The target is a Bacillales protein annotated as a transcription regulator AsnC/Lrp ligand binding domain-containing protein.

Target sequence: MHSFITIYTNSPHHQTFLAFVRTQENHVLNNYKISGDGCYILECRFQSNEHLDQFLLGLNEYANYKISIVLNKQMTVK

Starting minibinder: MKEILEAQVGDYRIVVEYSVVKVKGREFYFIEIRVYDLKTGSVTSEVFEFKTRKEAEEIFKILRKIIKKYQ

This is the structural model for those sequences.
């Protein structure tokens, strides 16, 4: 299961969130610091809905988030 | 553990924070530099992670000397 998770923090102190992401390297492919909506985007891969659920329960201790699950990769027109 | 240095340079408030964070039984060593623009109220920050406590503490000692000049 491939997903993108937009991270929102209400605090300028992001260290505990960043440390949590580092503990989750088996699920987190990339962590992007972004401008605009949100503070970070996590690119993740989960083996099951149970693994996703456990990850989100843990993540909720450190940040608010919105999740987008990739249904399919669309071919780009070149 | 957390140690914070603070100084004001012109219209900027500069905050340097050294933290040791423990999550899931692992320790992480961060230095964060935050810059508050006192005219606009905006805040920018950069977070640097170090592989070892020794490296982090050596860098933080240098930053402490620099910040102290503006206090």
């Amino acid at each position: 299961m491939h997903s993108f998770i937009t991270i929102y923090t209400n605090s300028p102190h992001h260290q505990t969130f960043l440390a949590f992401v580092r503990t989750q390297e088996n699920h987190v492919l990339n962590n992007y610091k972004i401008s605009g909506d949100g503070c970070y985007i996590l690119e993740c891969r989960f083996q099951s809905n149970e693994h996703l659920d456990q990850f989100l329960l843990g993540l909720n201790e450190y940040a608010n988030y919105k999740i987008s699950i990739v249904l399919n990769k669309q071919m780009t027109v070149k | 553990m957390k140690e914070i240095l603070e100084a004001q340079v012109g219209d900027y408030r500069i905050v340097v924070e050294y933290s040791v964070v423990k999550v899931k039984g692992r320790e992480f060593y961060f230095i964060e530099i935050r810059v508050y623009d006192l005219k606009t109220g905006s805040v920018t920050s950069e977070v640097f992670e170090f592989k070892t406590r020794k490296e982090a503490e050596e860098i933080f000692k240098i930053l402490r000397k620099i910040i102290k000049k503006y206090q």

All structures and binding changes described here are computational predictions, not observations.

## Candidate 1: positions 23 and 26

The binder edits are V to P at position 23 and R to W at position 26. Predicted binding is weaker than for the starting design, which remains the baseline. In the second strand, V23 rests against target A19, F20 and Y62; in the third, R26 touches target T23 near the like-charged R22. The variant cannot be placed reliably. Proline may disturb the strand, or tryptophan may crowd the site.

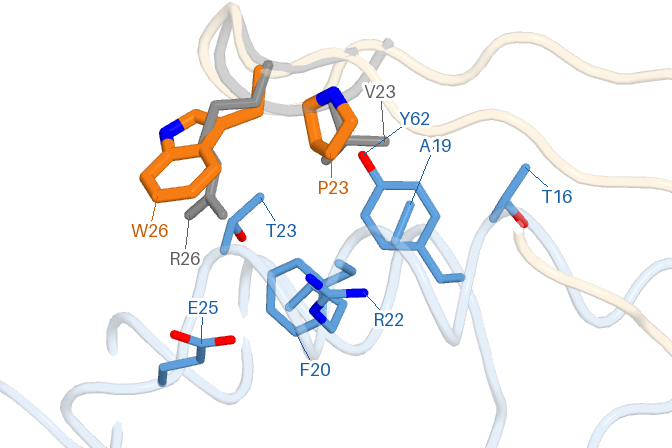
V to P at 23 and R to W at 26 near target A19, F20, R22 and T23, with old side chains gray, new ones orange and target residues blue. Dashes in these pictures mark polar contacts in a single prediction; the discussion ignores those that don't recur across predictions.

## Candidate 2: positions 19 and 32

This candidate takes S to T at position 19 and E to W at position 32. Predicted affinity falls. Binder S19, in the second strand, only grazes target Q15, while E32, in the third, hydrogen-bonds to it. No dependable bound structure emerges, possibly because a bulky ring suits this polar spot poorly.

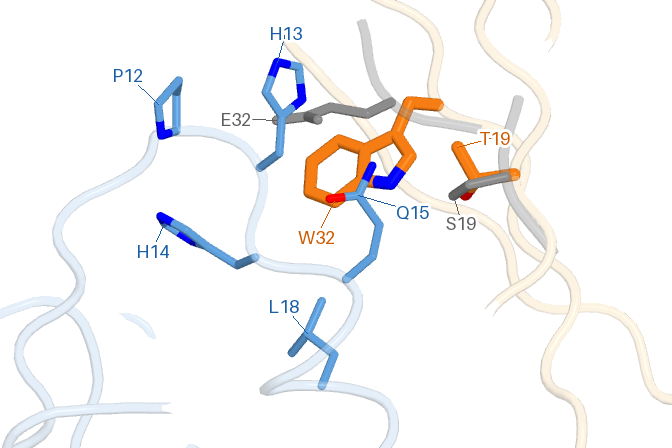
E to W at 32 and S to T at 19 near target H13, H14 and Q15.

## Candidate 3: positions 32 and 45

Combining E to R at position 32 with S to N at position 45 is predicted to be harmful. The first edit reverses the charge beside target Q15. The second alters a fourth-strand residue that meets target K33 through a backbone hydrogen bond. The binding mode becomes uncertain, and either edit could be responsible.

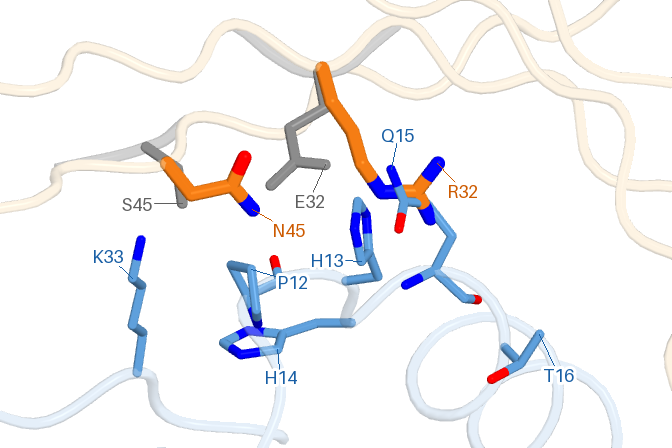
E to R at 32 and S to N at 45, overlaid on the baseline pose near target Q15 and K33.

## Candidate 4: position 30

With F to V at position 30, predicted affinity is lower. Binder F30 extends from the third strand to cover Q15, L18 and A19 on a target helix. Valine gives no trustworthy pose, and is probably too short to fill the space that the ring occupies.

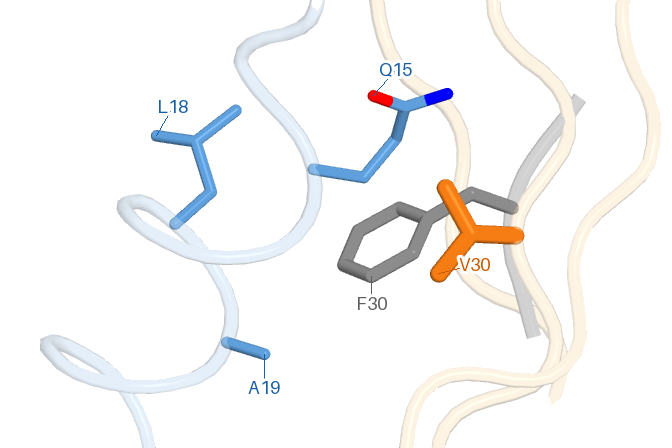
F to V at 30 beside target Q15, L18 and A19.

## Candidate 5: positions 47 and 59

The edits are V to Y at position 47 and I to T at position 59. Predicted binding is stronger, and both enter the baseline. Binder V47, in the fourth strand, touches only target L18. Tyrosine lies against H14, Q15 and L18 and hydrogen-bonds to the target backbone at P12 and H14, although binder E32 loses its bond to Q15. Position 59, in the binder's helix, has no lasting target contact either way. Tyrosine's reach and hydroxyl offer the likelier explanation, but the edits are not tested separately.

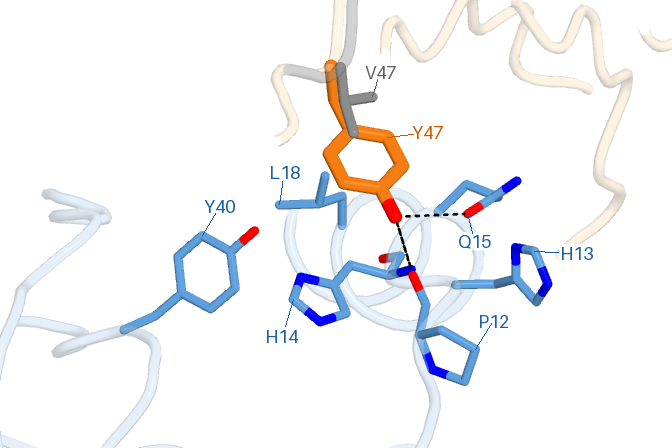
V to Y at 47 beside target P12, H14, Q15 and L18.

## Candidate 6: position 49

E to P at position 49 is predicted to be tolerated, with no clear gain, so the baseline stays. In the fourth strand, binder E49 leans against target R22 and forms a salt bridge that proline cannot make. Meanwhile, binder V23 gains contact with target T16, and binder R26 moves away from target R22 and T23. The salt bridge seems dispensable, perhaps because reduced repulsion between the arginines offsets its loss.

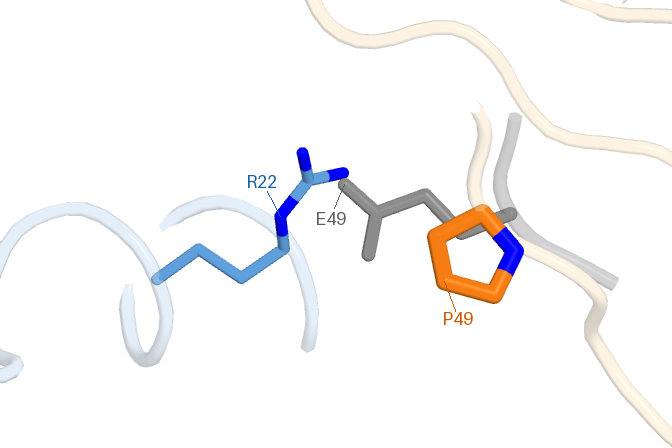
E to P at 49 beside target R22.

## Candidate 7: position 21

On changing V to F at position 21, predicted affinity rises, and the edit is carried forward. This second-strand residue keeps its contacts with target Q15 and T16 and now reaches A19, whose small side chain plausibly leaves room for a ring. Binder R26 also trades its contact with target T23 for a hydrogen bond to the backbone of target R22.

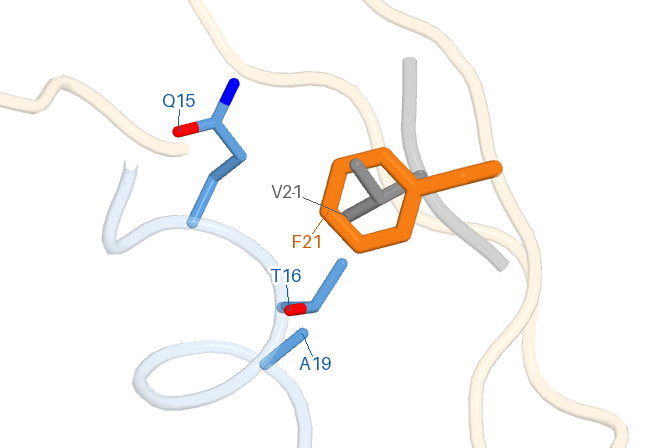
V to F at 21 beside target Q15, T16 and A19.

## Candidate 8: positions 28 and 47

Here F to H at position 28 accompanies Y to F at position 47. Predicted binding is much weaker. Binder F28, in the third strand, covers target A19, R22 and T23, and histidine is smaller and more polar. Phenylalanine at 47 lacks the hydroxyl that bonds to the target backbone. Either loss could explain why no convincing complex is found.

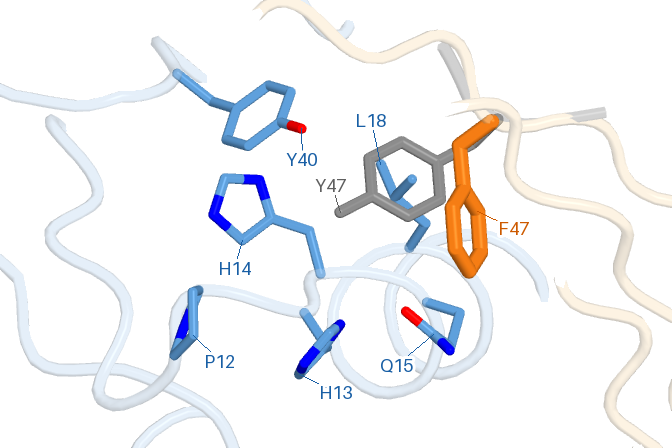
Y to F at 47, overlaid on the baseline pose near target P12, H14 and L18.

## Candidate 9: positions 45 and 47

S to Q at position 45, together with Y to L at position 47, is predicted to be highly damaging. Leucine offers neither the ring nor the hydroxyl with which binder Y47 engages target P12 and H14. Glutamine adds bulk where the binder backbone meets target K33. With the pose unresolved, their effects cannot be separated.

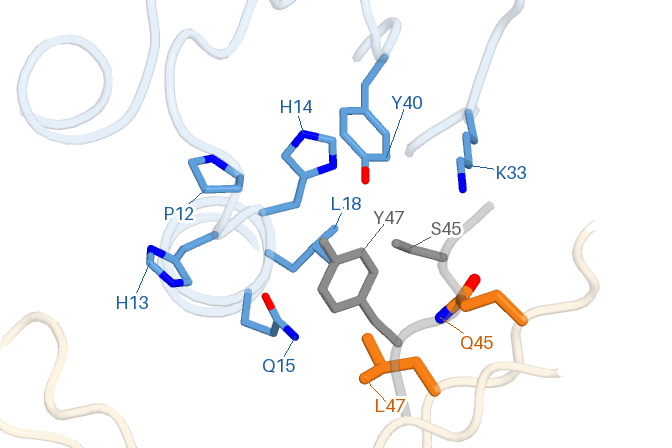
Y to L at 47 and S to Q at 45 near target P12, H14, L18 and K33.

## Candidate 10: position 24

K to R at position 24 leaves predicted affinity about level, and the baseline keeps lysine. From a binder loop, both side chains lie against target F20 and T23. Their shared charge and long flexible stems apparently make them interchangeable here.

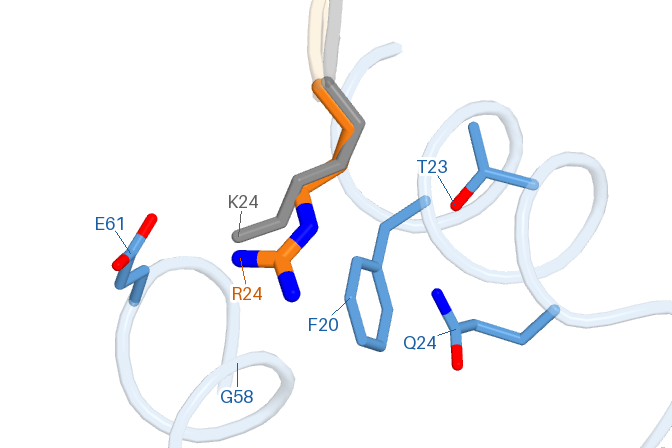
K to R at 24 beside target F20 and T23.

## Candidate 11: positions 23 and 49

With V to I at position 23 and E to S at position 49, predicted affinity falls sharply. Isoleucine adds a carbon where binder V23 meets target A19, F20 and Y62, while serine removes the salt bridge to target R22. No reliable pose remains. Since proline at 49 is tolerated, crowding at 23 is a reasonable suspicion, though unproven.

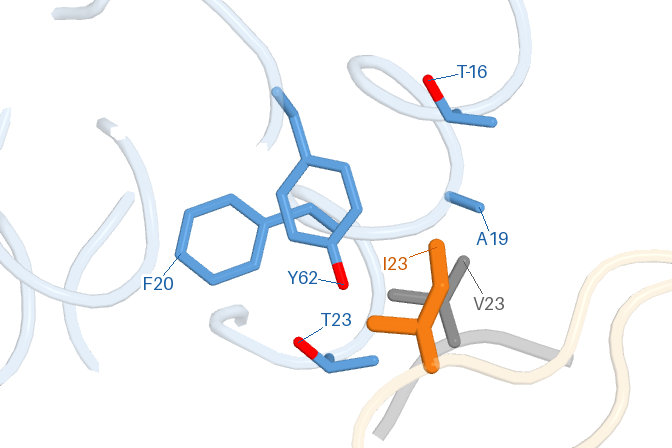
V to I at 23 beside target A19, F20 and Y62.

## Candidate 12: positions 30 and 45

The pair F to Y at position 30 and S to A at position 45 is predicted to be advantageous, and becomes the baseline. Binder Y30 covers target Q15, L18 and A19 as phenylalanine does, and A45 retains the backbone bond to target K33. Binder R34 gains a hydrogen bond to the backbone of target P12. These contacts do not reveal which edit matters.

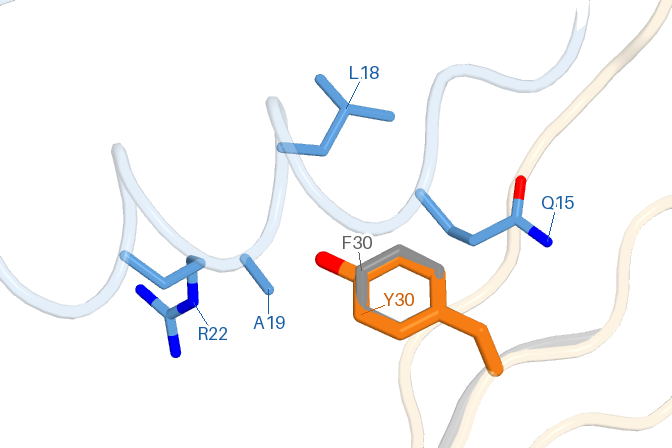
F to Y at 30 beside target Q15, L18 and A19.

## Candidate 13: positions 12 and 30

Changing Y to F at position 12 and Y to F at position 30 is predicted to be harmless but brings no gain, so neither edit is kept. Binder position 12, in the second strand, has no persistent target contact with either ring. F30 still touches target Q15 and L18, though no longer A19.

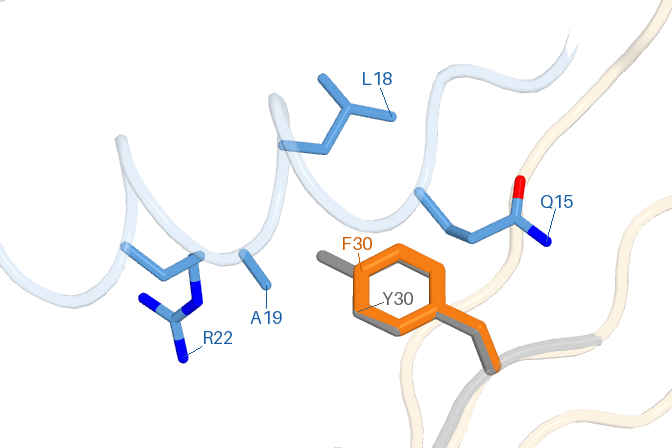
Y to F at 30 near target Q15, L18, A19 and R22.

## Candidate 14: positions 21 and 49

For F to Y at position 21 with E to R at position 49, predicted affinity is far lower. A hydroxyl is added to the binder ring that covers target Q15, T16 and A19, and a positive charge replaces the partner of target R22. The variant has no credible docked structure. Charge repulsion is a plausible cause, but a poorly accommodated hydroxyl cannot be excluded.

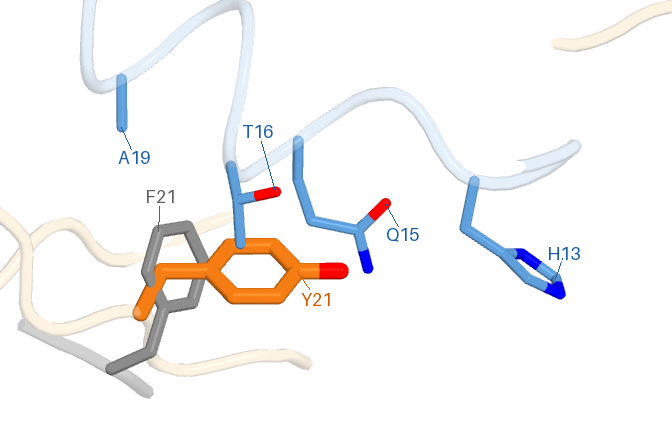
F to Y at 21, overlaid on the baseline pose near target Q15, T16 and A19.

## Candidate 15: position 30

Made alone, Y to F at position 30 leaves predicted binding essentially unchanged, and the baseline stands. The binder's ring again keeps target Q15 and L18 while losing A19. The hydroxyl thus seems to contribute little, which points to alanine at 45 as the likelier source of the gain in candidate 12.

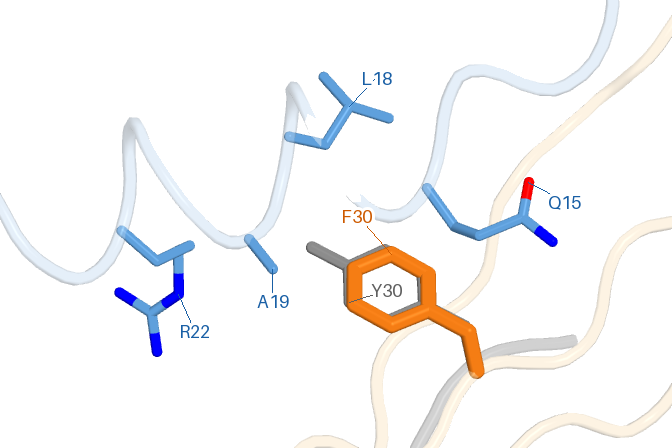
Y to F at 30 beside target Q15, L18 and A19.

## Candidate 16: positions 24 and 28

The edits are K to V at position 24 and F to L at position 28. Predicted binding is far weaker. Valine shortens the binder side chain lying along target F20 and T23, and leucine removes the flat ring over target A19, R22 and T23. The pose becomes doubtful, perhaps through lost coverage of the helix at either position.

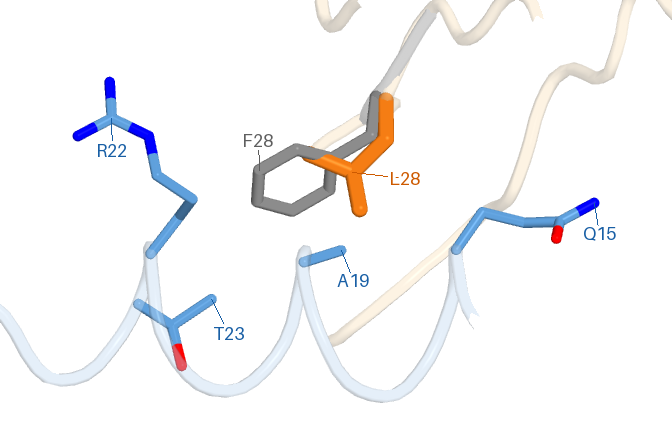
F to L at 28, overlaid on the baseline pose near target A19, R22 and T23.

## What the target wants

The best design is candidate 12, which carries F21, Y30, A45, Y47 and T59. Its interface is modelled with confidence, and its predicted affinity is much higher than that of the starting design.

Final sequence: MKEILEAQVGDYRIVVEYSVFKVKGREFYYIEIRVYDLKTGSVTAEYFEFKTRKEAEETFKILRKIIKKYQ

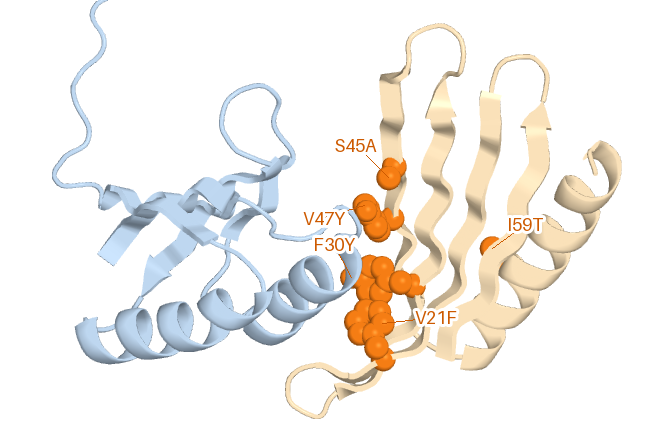
The final complex, with the target pale blue, the binder pale orange and side chains that differ from the start as orange spheres.

The predictions favor aromatic side chains on the binder's strands, covering the target helix from H14 to T23. That means phenylalanine at binder position 21, phenylalanine or tyrosine at 30, and tyrosine at 47, where it also bonds to the target backbone. Small alanine suits position 45, whose backbone meets target K33, and lysine or arginine serves at 24. Around this core, binder E17 hydrogen-bonds to target Q15, E32 to H13, and R34 to P12 and H13. The salt bridge from binder E49 to target R22 appears optional.

The clearest thing to avoid is shrinking the ring at binder position 30 to valine. The predictions also favor keeping binder V23, F28 and Y47, and avoiding larger residues at 32 and 45 or arginine at 49, although those cautions rest on paired edits.